Editing a minibinder against N-(5'-phosphoribosyl)anthranilate isomerase

The target, from a Gammaproteobacteria bacterium: MPTMSVVVKFCGITTVEDAIHSVDFGCNAIGLNFYEHSRRLVSLKTAEAIVRSIGNSVKTVAVFVDPEVEEVMRVVKEVRVDYLQFHGDESAAFCEQFQVPFVKAISVTEGFDFDEFSDKYRRARALMLDSSAGVDRGGTGTTFDWALWPKGAKQRIILAGGLDETNVAQAIQQTNPWAVDVASGIEKDGGPAKDAQKMEAFMNEVLRVGG

The starting binder, 94 residues long: MAKMTIEEAQKKFEEALKEFKEAKKLLEKGDANAEEALRRFMKAAKLLREIMNVEGEDPKAWAKKHLPELLAAHREAIIKVNQILFKYDEDDDD

Here is the predicted structure of the unmutated complex.
Amino acid sequence: MPTMSVVVKFCGITTVEDAIHSVDFGCNAIGLNFYEHSRRLVSLKTAEAIVRSIGNSVKTVAVFVDPEVEEVMRVVKEVRVDYLQFHGDESAAFCEQFQVPFVKAISVTEGFDFDEFSDKYRRARALMLDSSAGVDRGGTGTTFDWALWPKGAKQRIILAGGLDETNVAQAIQQTNPWAVDVASGIEKDGGPAKDAQKMEAFMNEVLRVGG
Amino acid sequence: MAKMTIEEAQKKFEEALKEFKEAKKLLEKGDANAEEALRRFMKAAKLLREIMNVEGEDPKAWAKKHLPELLAAHREAIIKVNQILFKYDEDDDD
Repeated sequence: MPTMSVVVKFCGITTVEDAIHSVDFGCNAIGLNFYEHSRRLVSLKTAEAIVRSIGNSVKTVAVFVDPEVEEVMRVVKEVRVDYLQFHGDESAAFCEQFQVPFVKAISVTEGFDFDEFSDKYRRARALMLDSSAGVDRGGTGTTFDWALWPKGAKQRIILAGGLDETNVAQAIQQTNPWAVDVASGIEKDGGPAKDAQKMEAFMNEVLRVGG
Repeated sequence: MAKMTIEEAQKKFEEALKEFKEAKKLLEKGDANAEEALRRFMKAAKLLREIMNVEGEDPKAWAKKHLPELLAAHREAIIKVNQILFKYDEDDDD
């Protein structure tokens, strides 16, 4: 059996250099943000250059928050990402129309009904549970109460929100997720550029804890 | 900027080659070894980056000669690991 069972996604990649570092440190997926109000927004030209630089070595995920259909289609056509990630209030029908596997993200609050969320987005390739609940969907630097993590779920669930090299091992041990997602926790001070030492430290902690 | 002696660079390079060779052998044994192979490729790559990031032409020349092969094998290992981890099994849907 492989000793590593947890997928690692580095989200908010904005440069070719950070994408290459992501590959070099052994992460499994990177996120490219297309939400116009994100500090991590990339242009189509930059996103294409990033994907070209890494080839098929890691999975690429296009991140949106309540996008227009035309916006998503343009990214799909021009960037050739592996997955779409919808982080807003997009309906299941909206997410399903693009013939590209998708991830649906939701912020965990008190009273969160995982079974309802899971059933509504049952065609999602994975579900993401995130601590963020504001205008800056994802990447706020805070965690949610991992005791709220659904136990025994059969779907692939991505743990997001507030992760960094100091807490990711405990997060994995407490939730046993399919994947972990990190954005601000690997950024240079002031972001959105990534800090190579933090990226490496994060990966080392995930690999140390083993799957 | 740290200086590195030729002897230190040679020792790091030899260690990188050893890790690289072991990782390749693990990868050839099958997909069950892909994550351990990736760890060893990551260690080898880190050692070569240490050589590449110091001043001195001789250490850089040694690292440059082997870096492309190491990076190709590293990318192969990532691809195989991702095939295991991202498999959305059509057989499981039946």

The site combines target helices around Asp24, Phe25 and Leu207, loops carrying Gly26, Asn28 and Ser57, and a patch formed by Val7, Lys59, Tyr83 and Trp178. The binder meets it with its second and third helices and the loop that follows. All structures and outcomes here are computed, and none has been measured. Each candidate is made from the best design so far, the incumbent, and compared with it.

The first candidate is H74R. Binder His74, on the third helix, lies against target Asp24 and hydrogen bonds to the backbone of Val23 and Asp24. The edit is a predicted loss and is dropped. No reliable bound arrangement emerges. Arginine might seem a natural partner for an aspartate, but it may be too long to reproduce histidine's close backbone bonds.

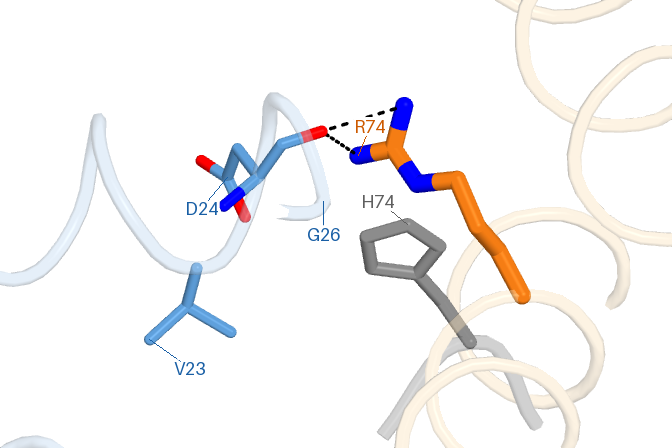
H74R beside target Val23, Asp24 and Gly26, with the old side chain gray, the new one orange and target residues blue. Only one of the repeated predictions is pictured each time, with dashes for its possible hydrogen bonds; some don't hold up in repeat predictions, and the text doesn't count them.

I79M alters a third-helix isoleucine that rests on target Asn56 and Ser57. The predicted effect is neutral, and the incumbent stays. Methionine only grazes those residues, which suggests that snug packing on this polar loop contributes little.

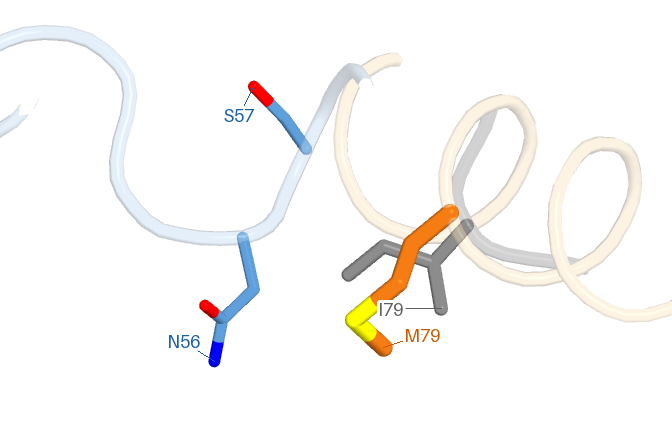
I79M with target Asn56 and Ser57.

E35F replaces a second-helix glutamate that just brushes target Thr3, Met4 and Ser5. It is predicted to be harmless but no improvement, and is not kept. The ring settles on target Met4, while binder Leu85 leaves target Ser5 and contacts near the binder's tail rearrange. The gains and losses may simply cancel.

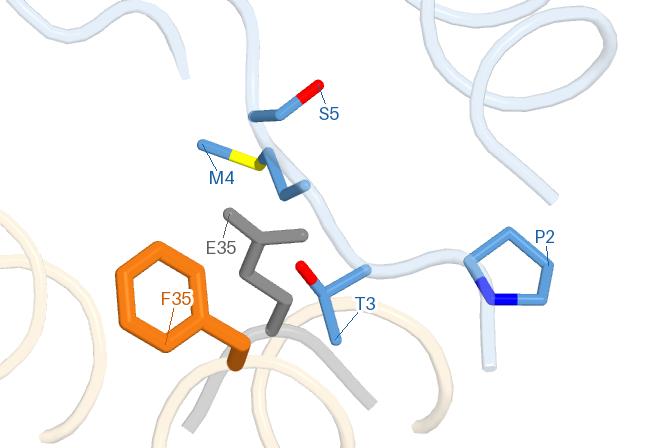
E35F with target Pro2, Thr3, Met4 and Ser5.

In R39K, the outgoing second-helix arginine makes only glancing contact with target Leu207. The prediction is essentially unchanged, so Arg39 remains. Lysine lies against Leu207 and hydrogen bonds to the backbone of target Gly210, but such contacts at the rim, probably exposed to water, seem to be worth little.

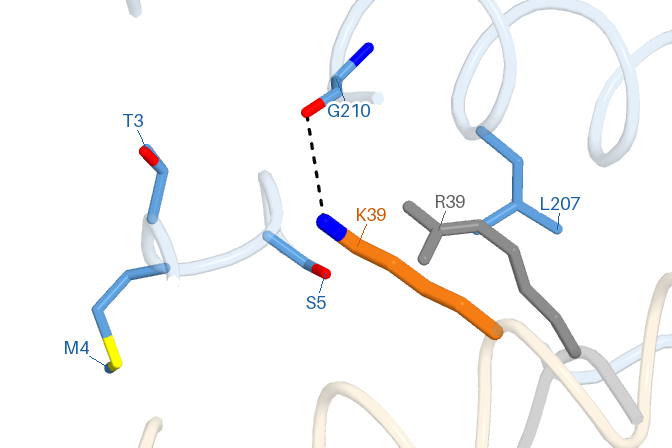
R39K with target Ser5, Leu207 and Gly210.

Next is M42F, at a second-helix methionine that sits on target Phe25 and Leu207. The result is a large predicted gain, and this candidate becomes the incumbent. Phe42 spreads across target Glu200, Met203, Asn204 and Leu207. A broad, rigid ring probably covers this helix face better than a thin, flexible chain. The third helix also adjusts: binder Arg75 gains a salt bridge to target Asp24, while binder His74 and Asn82 each give up a bond to the target backbone.

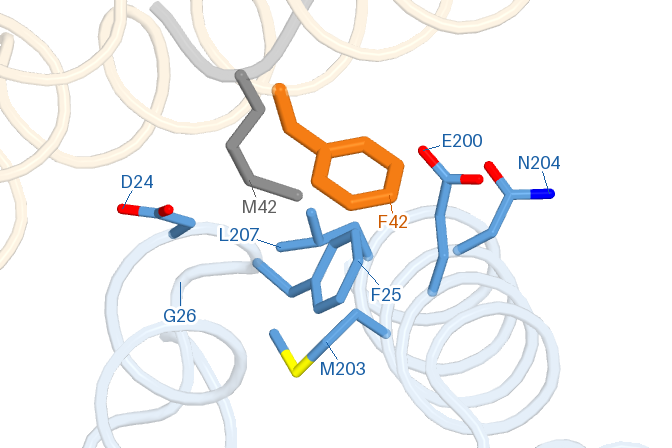
M42F with target Phe25, Glu200, Met203, Asn204 and Leu207.

F86D edits the end of the third helix, where the phenylalanine has been nestling among target Val7, Asn28, Lys59, Tyr83 and Trp178. It is computed to be strongly unfavorable and is discarded. The binder no longer has a dependable placement. Even with Lys59 nearby, aspartate likely fails because it removes the ring and puts charge against largely nonpolar surfaces.

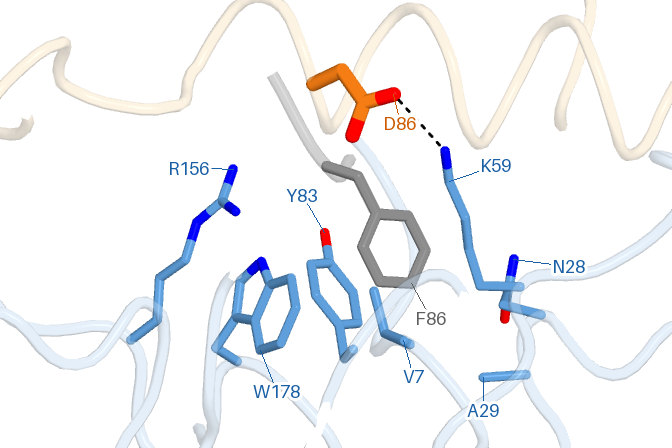
F86D with target Val7, Asn28, Lys59, Tyr83 and Trp178.

E35R returns to binder Glu35, which in the present incumbent touches target Met4 and Ser5 and hydrogen bonds to the Ser5 backbone. This edit is predicted to be harmful, and glutamate stays. Arginine keeps the packing but loses the bond. Phenylalanine was tolerated here before that bond had formed, so the cost may reflect the lost bond or the reversed charge.

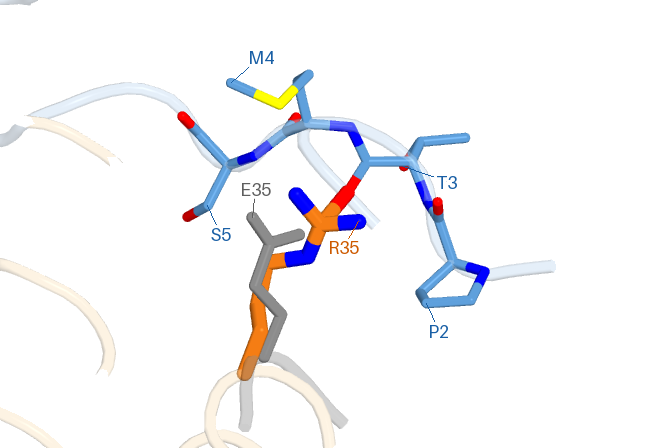
E35R with target Thr3, Met4 and Ser5.

L71K changes a third-helix leucine that leans on target Asp24. A predicted loss follows, leaving the incumbent in place. Lysine retains the contact and even adds a salt bridge to Asp24, while binder Lys46 slips off target Glu200. An exposed ion pair may not repay the loss of leucine's nonpolar bulk, though the contacts do not settle the cause.

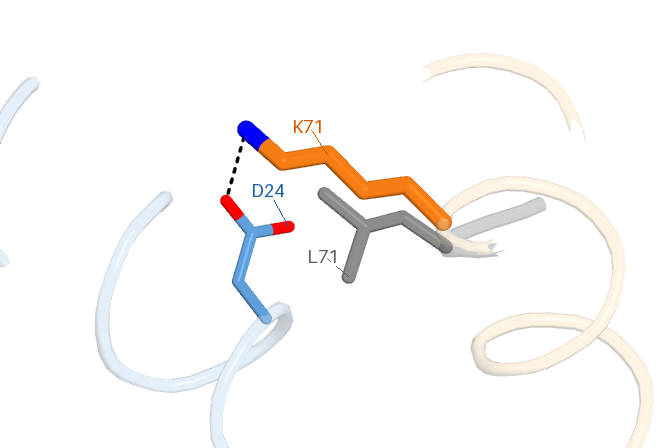
L71K with target Asp24.

L85E acts on a third-helix leucine that contacts target Met4 and Val7 and bonds through its backbone to target Arg156. The predicted loss is large, and the edit is set aside. No convincing complex is found. Glutamate could still offer the same backbone, so the likely trouble is a charged side chain pressed against greasy ones.

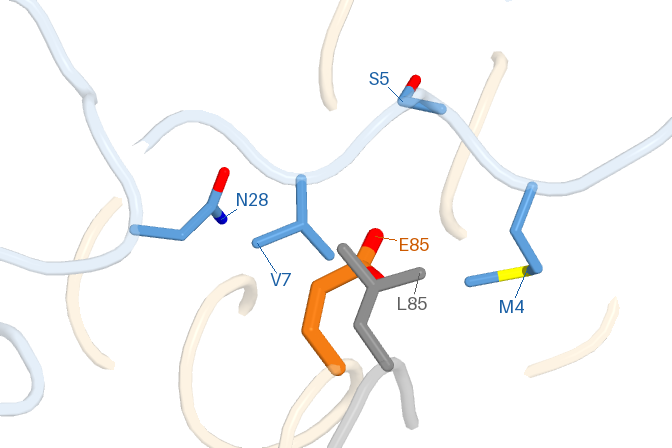
L85E with target Met4, Ser5, Val7 and Asn28.

D91V lies in the binder's acidic tail, where the aspartate forms a salt bridge with target Arg125. It is computed to be unfavorable and is not carried forward. Valine finds no lasting partner. Binder Tyr88 also leaves Arg125 and binder Phe86 leaves target Val7, although new contacts appear, including binder Asp89 with target Arg156. The original bridge may help steady this end of the binder.

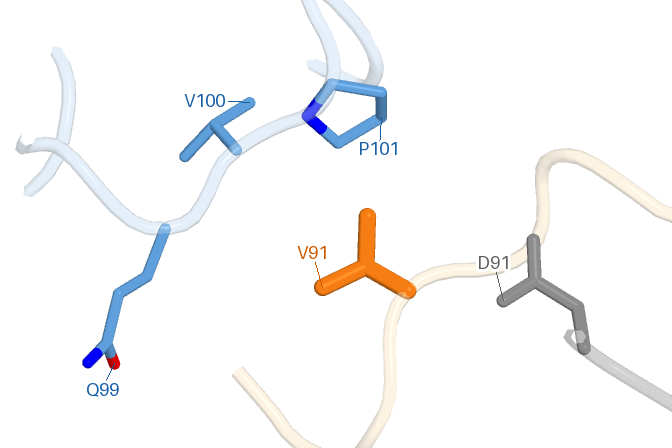
D91V near target Gln99, Val100 and Pro101, with the old binder superposed on the new pose.

I78L swaps a third-helix isoleucine, resting on target Gly26, for its isomer. The edit is predicted to be helpful and joins M42F in the incumbent. Leu78 reaches target Val23 and Val58 as well as Gly26, and binder Asn82 recovers its bond to the target Ser57 backbone, although binder His74 and Arg75 lose their polar links to target Asp24. Leucine branches farther from the backbone, which probably suits this hollow, and it is also generally more comfortable in a helix.

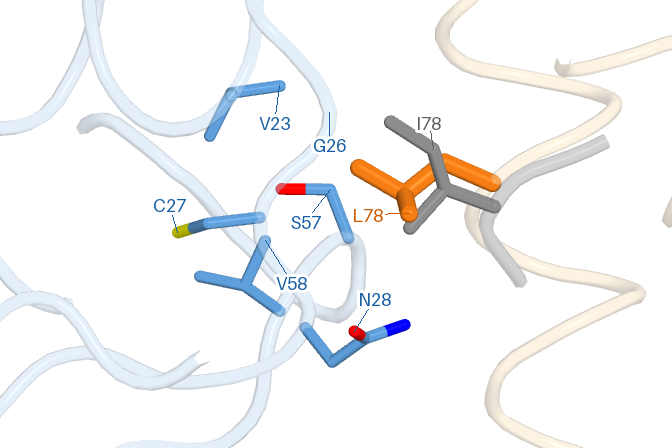
I78L with target Val23, Gly26, Ser57 and Val58.

R49L replaces a second-helix arginine that lies on target Phe25, hydrogen bonds to the Asp24 backbone and forms a salt bridge with Glu200. The computed outcome is strongly unfavorable, so Arg49 is retained. Leucine makes no persistent contact, and binder Phe42 comes away from target Met203, Asn204 and Leu207. Binder Lys46 takes up a bridge to target Glu200, without rescuing the design. Arginine's reach and charge appear to hold the second helix where the ring can pack.

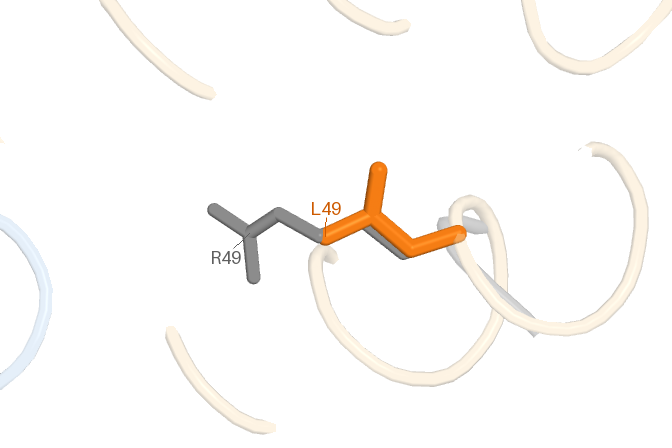
R49L, with the old binder superposed on the new pose and no target residue near enough to draw.

L38K edits a second-helix leucine with no consistent target contact. It brings a predicted gain and is adopted into the incumbent. Lys38 reaches target Gly26, lying against it and hydrogen bonding to its backbone. Binder His74 regains its bond to the target Asp24 backbone, and binder Leu78 and Leu85 add packing, while binder Arg39 leaves target Leu207. A long side chain tipped with a hydrogen bond donor probably satisfies a carbonyl that leucine could not.

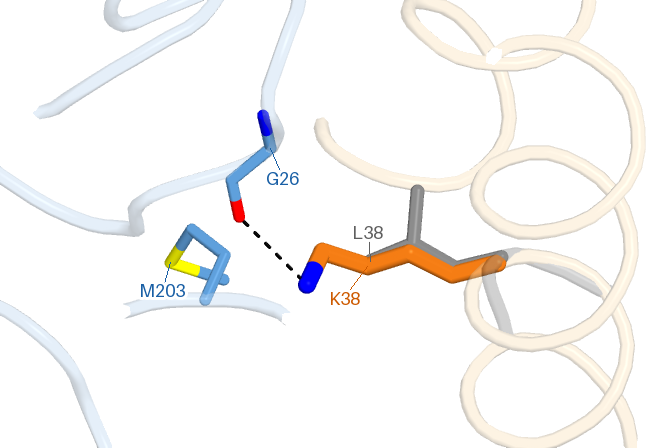
L38K with target Gly26 and Met203.

F86Y adds a hydroxyl to the binder ring that now sits against target Lys59, Tyr83 and Trp178. The edit is predicted to be very harmful and is rejected. As with aspartate, no trustworthy bound structure results. Together the two edits suggest a close-fitting site that wants a nonpolar ring and has little room or bonding opportunity for an added polar group.

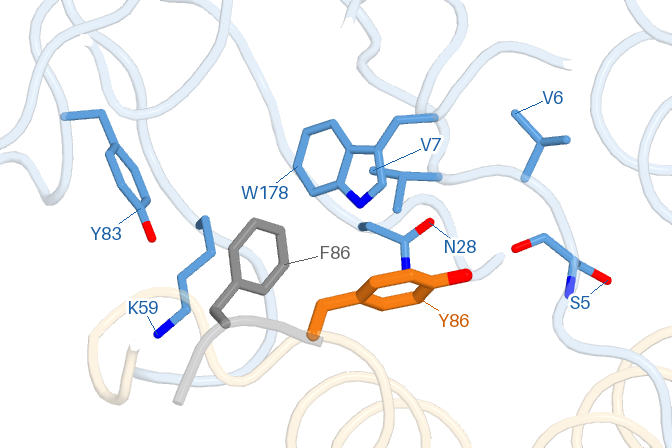
F86Y superposed on the earlier design's pose, with target Val7, Asn28, Lys59, Tyr83 and Trp178.

D31E lengthens an acidic residue on the second helix that has no regular contact with the target. The computed outcome is about level, and the incumbent stands. Glutamate makes no steady contact either, as might be expected of a conservative edit outside the interface.

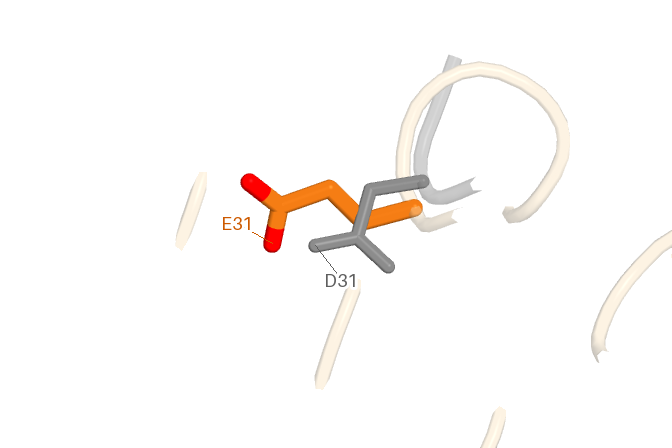
D31E, with no target residue near enough to draw.

The best design overall is L38K + M42F + I78L, a large predicted gain over the start, with a confidently modelled interface. Its sequence: MAKMTIEEAQKKFEEALKEFKEAKKLLEKGDANAEEAKRRFFKAAKLLREIMNVEGEDPKAWAKKHLPELLAAHREALIKVNQILFKYDEDDDD

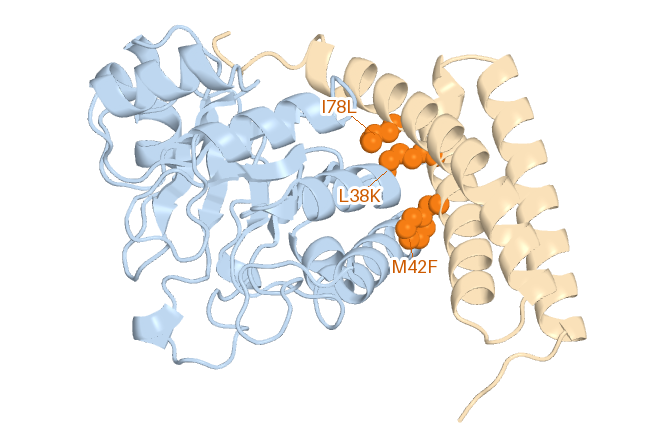
The final complex, with the target pale blue, the binder pale orange and side chains that differ from the start as orange spheres.

The predictions favor a binder anchored by well-fitted nonpolar side chains. They call for phenylalanine at binder position 42, over target Phe25, Met203 and Leu207, and leucine at 78, beside target Val23 and Gly26. At the end of the third helix they favor Leu85 on target Met4 and Val7, and Phe86 against target Lys59, Tyr83 and Trp178.

Around these anchors, the favored polar residues often bond to the target's backbone: binder Lys38 to Gly26, His74 to Asp24 and Glu35 to Ser5. Binder Asn82 does the same at Asn28 and Ser57, though it was never edited. Binder Arg49, spanning target Phe25 and Glu200, appears especially important, and Asp91 is preferred to valine even though its salt bridge is absent from the final model. Binder positions 31, 39 and 79 tolerate the conservative edits tried.

The predictions argue against acidic side chains at binder positions 85 and 86, even a hydroxyl on the ring at 86, and leucine in place of Arg49. They also disfavor arginine at 35, and positive charge at 71 or 74, however inviting target Asp24 looks as a partner.